A binder for this site on the Bacillales tyrosine recombinase XerS had to cover a chemically mixed surface, where aromatic and aliphatic side chains lay among aspartates and glutamates that are costly to strip of water. All structures and outcomes here were computed, not measured, and may not reflect real binding.

Target: MHIDERKRLYEKTENKLIELPWYAQEYIERNKRKKSPNTLLNYCLDYITFFDWLIAEGFFGGSRGDVPLDILESLRASDIERFMDFLSIELRNSKDSIARKIASLKSLFHFLSLLSEDDNGYPYLKRNVMVKIETEKEKLTVEAKAARIENKILRDEEIFDFRLFVAEGFQAVYADNIRILNSHIKNKERDLALISLILGSGLRISEALSLDLVDIDWLKGKVDVTRKGNKKDTVPISDIALEDLQSYLAIRKKRYGVDDKQQAVFLSLPTGPNGKVSRLTVRASQKMFERYVDSFGKPSLTIHKLRHSFATKYHKENNDLASLKEQLGHADMNTTMIYTHVGQEERRNSVNRADS

Starting minibinder: SEENKRRRERAIRRLREIVEDAEENKNTLSEEERAQVLAEISRLIAEVVGTRKQDKALRKAFVRLFIAGRRFYRRRDVELLKRALAELIAKL

The two are predicted to dock like this:
């Protein structure tokens, strides 16, 4: 996905690129070797949003691809602040999303005002309005990072509620939609097994999806994984995770039409007549997960962040950072320290106990 | 349709009856009986969902009712169940 996904992203980028003004096209072209295909696609989409906004607000009466440099030269800081308001109020972008889009615009304006050269050797823009623009988030302390996690995890009984929702509740709530229901019924054992594995081990999604059948030690309740930096590790998993994994594996071969030569634990059904059953991808798992969390009321929770729910509960139950660090496969303690700051009420209780 | 309205009204009446019975018997129902309450709530959710066009807020109300049923099963929390049903009815 390697190569095929990269080619698809490149094709999407090219389709969007031709819709931009010539100077923005030049910037994207100069960065094709420096930036990932996904970054370039996001830049194109961000610039399309910006140029369309300029037209909608009356700055220019033509098409997006014809916005002249004179328009960009004349923009005031207040115009960019209005654009940020548009992103916030009308498009309902988060503060992080707004900051990212402003950063991509700053990158374009930096090129236009400093790095570009016209026929006479001068930059395309004489002034860069974006230098006057501040975004709210620059640096996050460990406590600020913890606060973000606190609102985006499954806490306490929510972990069990969510597991039962995936297992049983989703089909009741979507009984009116045969397409969604059929897709869910085909994959619910796999979906529950993957979710339970992360909630019962703290594995990264990439580590969980990379599991082969030979990596599971059923007697000792653990799995062999490859961590960041190609480090091998053996990770204990909960009894609940093991049970849900076993339930999935009981139907895996028949449901997905594979034999013993297929070693991937988590499988994806083929799309289209020429598709093959293959290892479930991170992207596919995220799309599956979004459907469940949107319904459940946790739309900001992603499959990548699901391990935070495990880590927070593990720390609350055990209060053992060294053990948690090993379980999560962190290189240093500072990364694990984030979980000591989740749940501000517990810190107040500790302060009160010390002052007693 | 008029048929869907009638189906919805019957299912809501059944949900009210279940919640009222659960409130009266919350301390005496066995684990198996509480599991039957959750199963019946789930069945009635599926029936009501089929009677009306769904939006995101309404889906969330159904999910909250399912969760409240699970909490009643585990913790006998009838007040959460009553609240979730009232919120669903208000959105219907």
């Amino acid at each position: 996905m390697h190569i095929d996904e990269r080619k698809r992203l490149y094709e999407k980028t090219e389709n969007k690129l031709i819709e931009l003004p010539w100077y923005a096209q030049e910037y994207i072209e100069r960065n094709k070797r420096k930036k990932s295909p996904n970054t370039l696609l996001n830049y194109c989409l961000d610039y399309i949003t910006f140029f369309d906004w300029l037209i909608a607000e009356g700055f220019f009466g033509g098409s997006r691809g014809d916005v002249p440099l004179d328009i960009l030269e004349s923009l005031r800081a207040s115009d960019i602040e209005r654009f940020m308001d548009f992103l916030s109020i009308e498009l309902r972008n988060s503060k992080d999303s707004i900051a990212r889009k402003i950063a991509s615009l700053k990158s374009l304006f930096h090129f236009l005002s400093l790095l570009s050269e016209d026929d006479n050797g001068y930059p395309y823009l004489k002034r860069n309005v974006m230098v006057k623009i501040e975004t709210e988030k620059e640096k996050l302390t460990v406590e600020a990072k913890a606060a973000r996690i606190e609102n985006k995890i499954l806490r306490d009984e929510e972990i069990f509620d969510f597991r039962l929702f995936v297992a049983e509740g989703f089909q009741a709530v979507y009984a009116d939609n045969i397409r969604i229901l059929n897709s869910h019924i085909k994959n619910k054992e796999r979906d529950l097994a993957l979710i339970s594995l992360i909630l019962g081990s703290g594995l990264r999604i990439s580590e969980a999806l990379s599991l082969d059948l030979v990596d599971i030690d059923w007697l000792k309740g653990k799995v062999d994984v490859t961590r960041k930096g190609n480090k091998k590790d053996t990770v204990p998993i909960s009894d609940i995770a093991l049970e849900d994994l076993q339930s999935y594996l009981a139907i895996r071969k028949k449901r997905y039409g594979v034999d013993d030569k297929q070693q991937a634990v988590f499988l994806s059904l083929p799309t289209g007549p020429n598709g093959k059953v293959s290892r479930l991808t991170v992207r596919a798992s995220q799309k599956m997960f979004e459907r469940y969390v949107d319904s459940f009321g946790k739309p900001s929770l992603t499959i990548h962040k699901l391990r935070h729910s495990f880590a927070t509960k593990y720390h609350k139950e055990n209060n053992d950072l060294a053990s948690l660090k090993e379980q999560l496969g962190h290189a240093d303690m500072n990364t694990t320290m984030i979980y000591t700051h989740v749940g501000q009420e517990e810190r107040r209780n500790s302060v009160n106990r010390a002052d007693s | 349709s008029e048929e869907n309205k009638r189906r919805r009204e019957r299912a809501i009446r059944r949900l009210r009856e279940i919640v009222e019975d659960a409130e009266e018997n919350k301390n005496t129902l066995s684990e198996e009986e509480r599991a039957q309450v959750l199963a019946e709530i789930s069945r009635l959710i599926a029936e009501v969902v089929g009677t009306r066009k769904q939006d995101k807020a309404l889906r969330k109300a159904f999910v909250r009712l399912f969760i409240a049923g699970r909490r009643f099963y585990r913790r006998r929390d009838v007040e959460l169940l009553k609240r979730a049903l009232a919120e669903l009815i208000a959105k219907l």

The binder had 92 residues, so every higher residue number below belongs to the target. Its third helix supplied most of the interface, while its second rested against target Ala172, Val173 and Asp176.

The first mutant changed leucine 65 to phenylalanine, at a third-helix position with no persistent target contact. The edit was predicted to reduce affinity sharply. The new ring did not engage the target either, and although binder Arg74 gained a salt bridge to Asp161, Ile45 and Ala46 lost their target contacts. The extra bulk may have displaced the second helix.

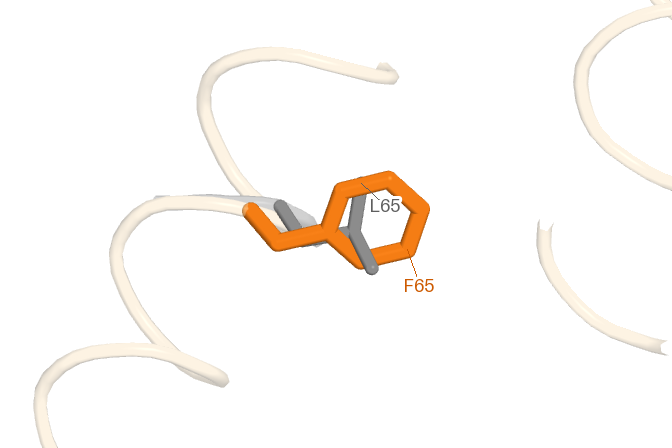
Leucine 65 to phenylalanine, with the old side chain gray and the new orange; target residues, blue in close-ups, are too distant to appear here. The close-ups each come from a single predicted structure, whose polar contacts are dashed; a bond that most other predictions lack is treated as absent in the text.

Phenylalanine 66 to methionine was paired with arginine 75 to methionine, both in the third helix. The ring had covered target Leu164, Phe165, Glu168 and Gly169, and the arginine had formed a salt bridge with Glu157. When the pair was modeled, the complex was greatly destabilized. No reliable binding arrangement emerged, and the loss could not be assigned to either edit alone.

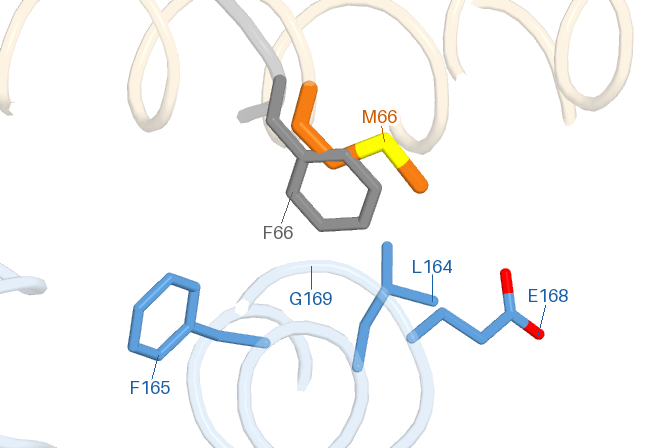
Phenylalanine 66 to methionine, beside target Leu164, Phe165, Glu168 and Gly169.

Another mutant combined arginine 71 to proline with arginine 75 to lysine. Both arginines had paired with target Glu157, and Arg71 also with Asp161. Carrying these edits, the modeled complex appeared far less stable than the reference (the best design so far, still the starting one). The binder could not be placed with confidence. Proline, lacking a backbone amide hydrogen, may have disrupted the third helix, though its effect was not isolated.

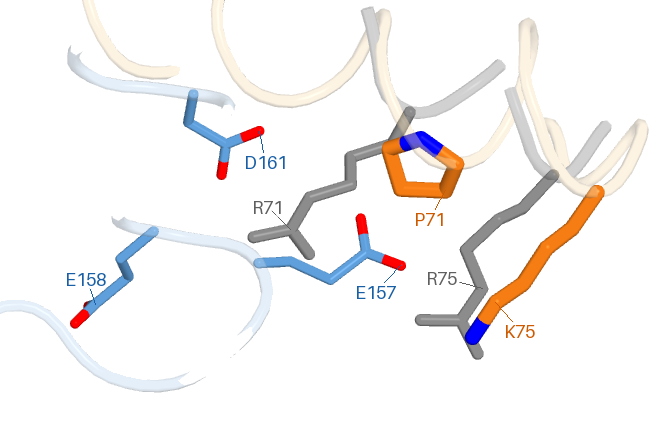
Arginine 71 to proline and arginine 75 to lysine, superimposed on the earlier pose near target Glu157, Glu158 and Asp161.

The third helix was next altered by lysine 60 to arginine and isoleucine 67 to valine. The lysine had only grazed target Asp294 and Ser295, while the isoleucine lay against Asp161 and Phe296. The predicted grip tightened, and this mutant became the reference. Arg60 hydrogen-bonded to the Asp294 backbone and met Ser295 and Gly297, Val67 kept the Asp161 contact, and binder Val49 reached Ala175. The hydrogen bond was a plausible cause, but either edit could have contributed.

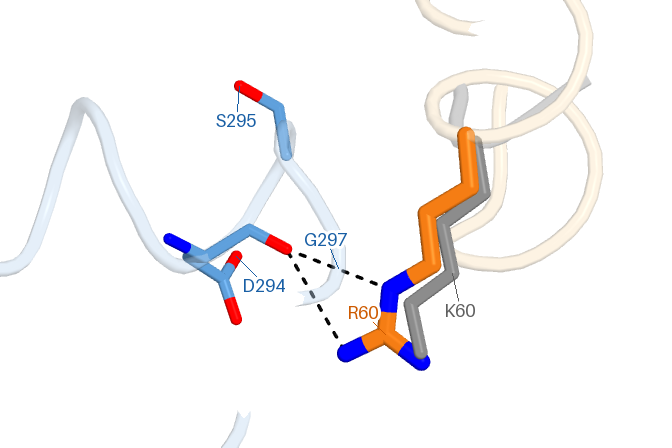
Lysine 60 to arginine, with target Asp294, Ser295 and Gly297.

In the second helix, alanine 46 to glycine removed a methyl group that rested on target Ala172. The prediction was that binding would probably be compromised. Glycine only brushed Ala172 and Ala175, so lost packing and a more flexible helix were both reasonable explanations.

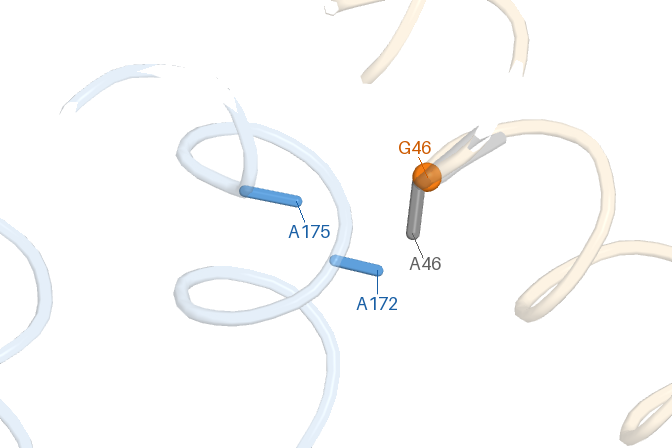
Alanine 46 to glycine, near target Ala172 and Ala175.

Arginine 59 to isoleucine replaced a third-helix residue that hydrogen-bonded to the target's Val173 backbone, lay against Tyr174 and formed a salt bridge with Asp176. Computed binding strength was far lower than for the reference. Isoleucine touched Val173, Tyr174 and Ser295, but hydrocarbon packing apparently could not replace the polar interactions.

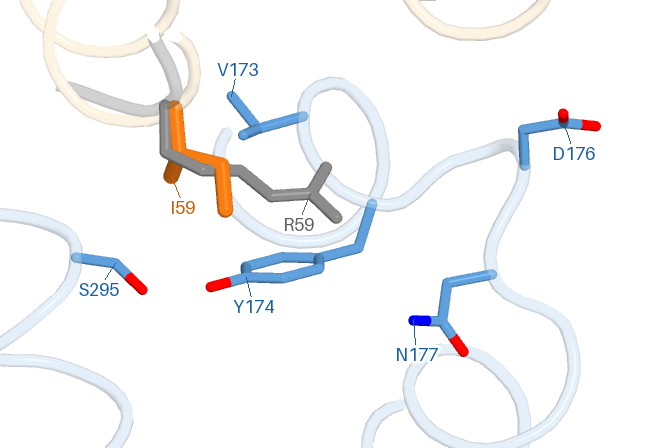
Arginine 59 to isoleucine, among target Val173, Tyr174, Asp176 and Ser295.

One turn along, valine 63 to alanine trimmed a side chain touching target Phe165, Val173, Ser295 and Phe296. The edit was predicted to enhance affinity and was carried forward. Alanine retained only Phe165, and binder Val49 lost Ala175, but Arg59 gained packing against Val173 and Arg60 against Pro299. The smaller residue may have let its neighbors settle more comfortably onto the target.

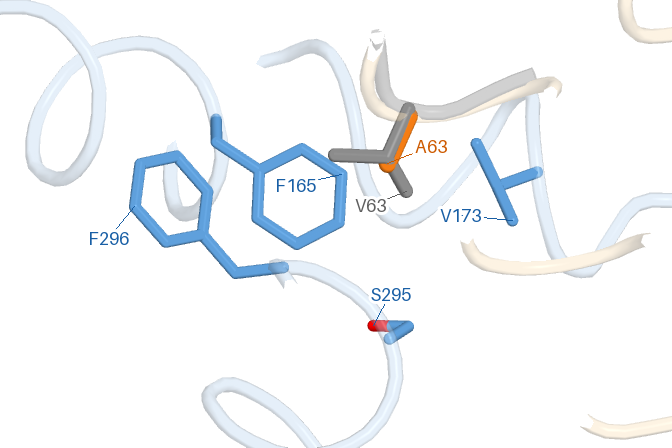
Valine 63 to alanine, facing target Phe165, Val173, Ser295 and Phe296.

Arginine 59 to phenylalanine came together with valine 67 to lysine. The arginine had engaged target Val173, Tyr174 and Asp176, and the valine by now touched both Asp161 and Phe296. In the model, the complex was severely destabilized, and no dependable pose was found. Losing the polar bonds of Arg59 may again have mattered, although a charge placed beside Phe296 could also have hurt.

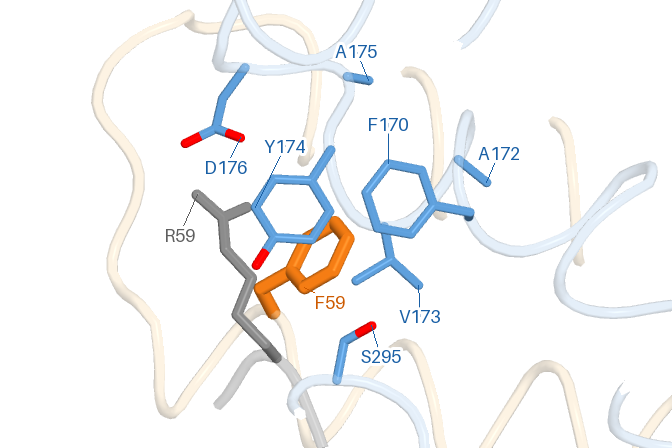
Arginine 59 to phenylalanine, overlaid on the earlier pose with target residues including Val173, Tyr174 and Asp176.

Phenylalanine 62 to alanine removed a third-helix ring that leaned on target Val173. With this edit, the computed complex appeared less stable than the reference. Alanine still touched Val173, but contacts shifted elsewhere: binder Ile45 lost Val173, Arg60 lost Pro299 and Arg70 lost Phe160, while Val49, Gln54 and Arg71 made gains. The ring may have helped to seat both helices.

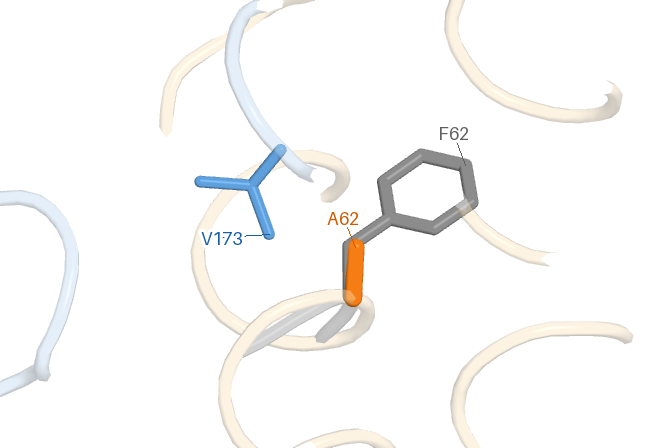
Phenylalanine 62 to alanine, beside target Val173.

Early in the third helix, lysine 56 to glutamine altered a residue that scarcely reached target Asp294. The predicted grip stayed about as it was, and the edit was not kept. Glutamine packed against Asp294 and hydrogen-bonded to its backbone, a gain perhaps offset by losing a positive charge near that carboxylate.

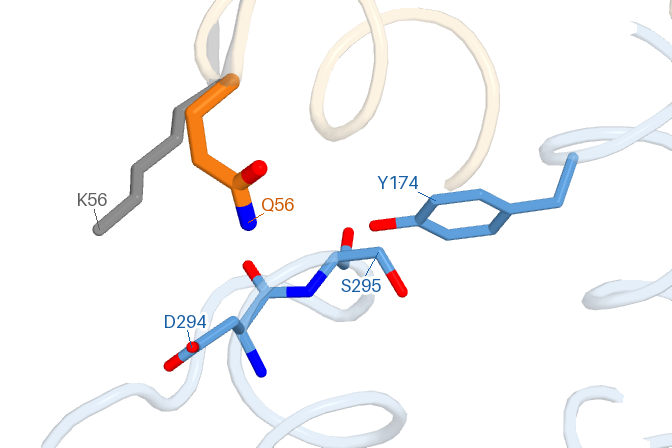
Lysine 56 to glutamine, with target Tyr174, Asp294 and Ser295.

Arginine 60 to lysine restored the starting residue where arginine had bonded to the target's Asp294 backbone and touched Ser295, Gly297 and Pro299. According to the model, this would probably impair binding. Lysine kept only Gly297. This isolated reversal supported a real share for Arg60 in the earlier predicted gain, presumably through the reach and hydrogen bonding of its guanidinium group.

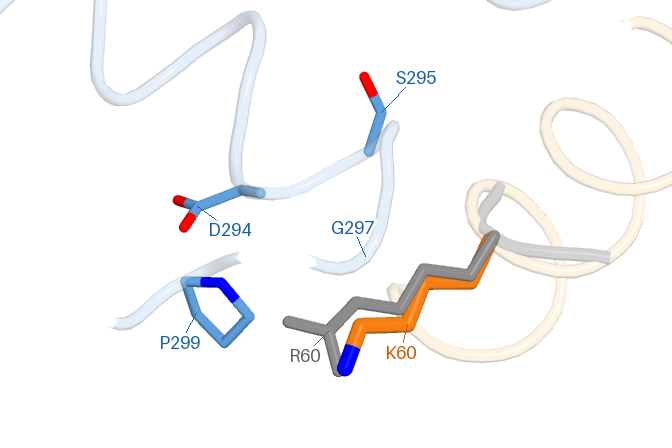
Arginine 60 to lysine, alongside target Asp294, Ser295, Gly297 and Pro299.

Phenylalanine 62 to asparagine put a small amide where the ring had met target Val173. Predicted binding strength fell below that of the reference. Asparagine still touched Val173, and binder Gln54 gained hydrogen bonds to Val173 and Asp176, but Ile45 lost Ala172 and Val173, and Val49 lost Val173. As with alanine, removing the ring seemed to unsettle the second helix.

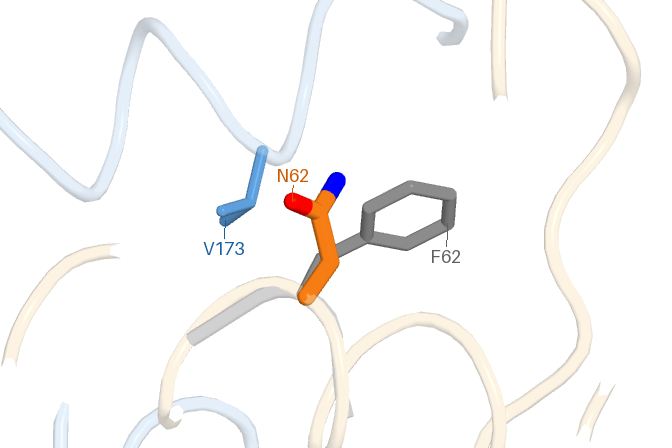
Phenylalanine 62 to asparagine, next to target Val173.

Valine 67 to glutamine lengthened the side chain lying against target Asp161 and Phe296. The expected effect was a large loss of affinity. Glutamine touched Phe296 and hydrogen-bonded to its backbone, but left Asp161. The position probably suited a compact nonpolar group, and the new bond may not have repaid the cost of desolvating an amide.

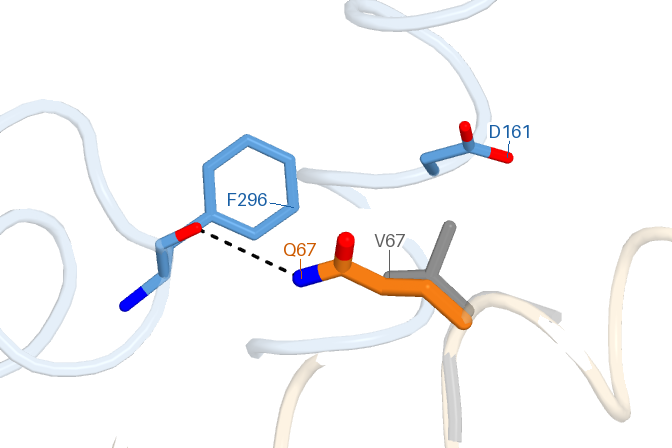
Valine 67 to glutamine, with target Asp161 and Phe296.

In the loop before the third helix, glutamine 54 to methionine changed a residue in glancing contact with target Asp176. When it was modeled, the complex was essentially unaffected, and the reference stood. Binder Val49 picked up Ala175, but methionine stayed just as peripheral, which likely explained the indifference.

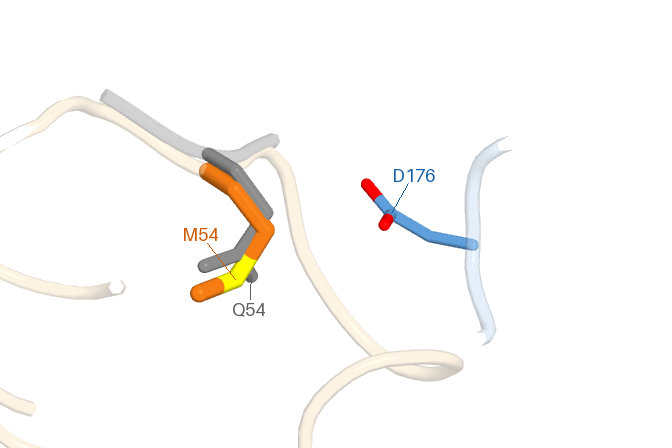
Glutamine 54 to methionine, near target Asp176.

Arginine 75 to histidine exchanged a residue that lay against target Glu157 and formed a salt bridge with it. Carrying histidine, the predicted complex appeared more stable than the reference, and the edit was kept. His75 touched and hydrogen-bonded to Glu157, while binder Arg71 gained packing against Asp161 and Arg60 lost Pro299. With Arg70 and Arg71 already supplying positive charge nearby, a shorter hydrogen-bonding partner may have fitted better.

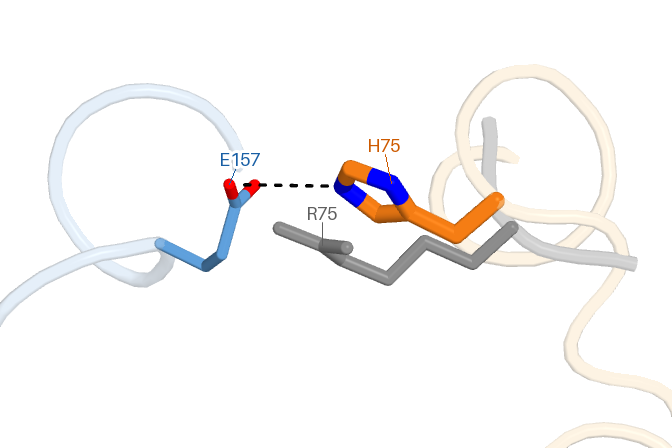
Arginine 75 to histidine, facing target Glu157.

The binder was then altered by arginine 60 to lysine and phenylalanine 66 to leucine. Arg60 had held target Asp294 by a backbone hydrogen bond and now a salt bridge, and touched Ser295 and Gly297; Phe66 still covered Leu164, Phe165, Glu168 and Gly169. The computed grip loosened drastically, leaving no trustworthy pose. Lysine had already been unfavorable alone, and losing the broad aromatic face may have compounded that.

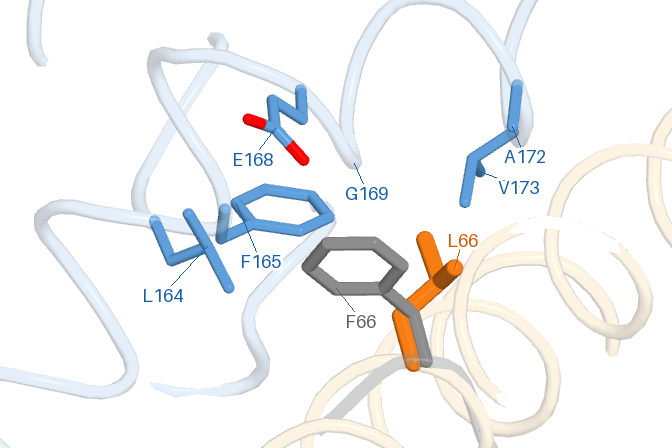
Phenylalanine 66 to leucine, superimposed on the earlier pose with target residues including Leu164, Phe165, Glu168 and Gly169.

The best design overall thus carried lysine 60 to arginine, valine 63 to alanine, isoleucine 67 to valine and arginine 75 to histidine. It was predicted to bind far better than the start, with a confidently modeled interface.

Final minibinder: SEENKRRRERAIRRLREIVEDAEENKNTLSEEERAQVLAEISRLIAEVVGTRKQDKALRRAFARLFVAGRRFYRHRDVELLKRALAELIAKL

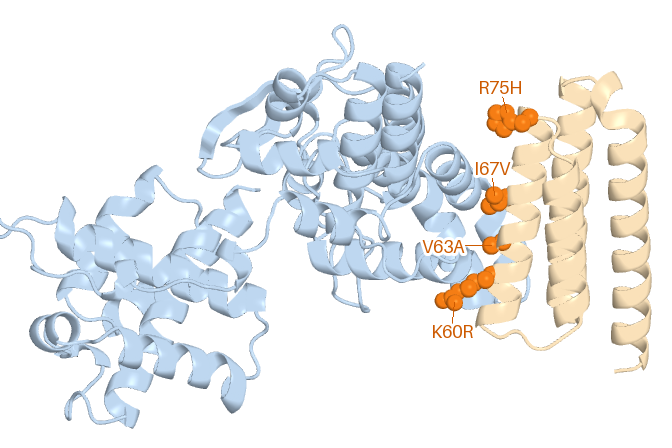
The whole final complex, with the target pale blue, the binder pale orange and side chains that differ from the start as orange spheres.

The predictions favored a third helix with a nonpolar center and polar anchors on either side. At one end, binder Arg59 engaged target Asp176 and the Val173 backbone, and arginine outdid lysine at position 60, opposite Asp294. At the other, Arg70, Arg71 and His75 met the acidic Glu157 and Asp161, although neither of those arginines was tested alone. The center did best with phenylalanine at 62, a small alanine at 63 and a compact valine at 67. Phe66 also looked worth keeping, though it was replaced only in double mutants, and Ala46 supplied useful packing from the second helix.

The predictions disfavored hydrophobic replacements at 59, small residues at 62, added bulk at 65, long polar side chains at 67, glycine at 46 and probably proline within the third helix. The peripheral edits at 54 and 56 made little difference, and an extra hydrogen bond was no guarantee of better predicted binding.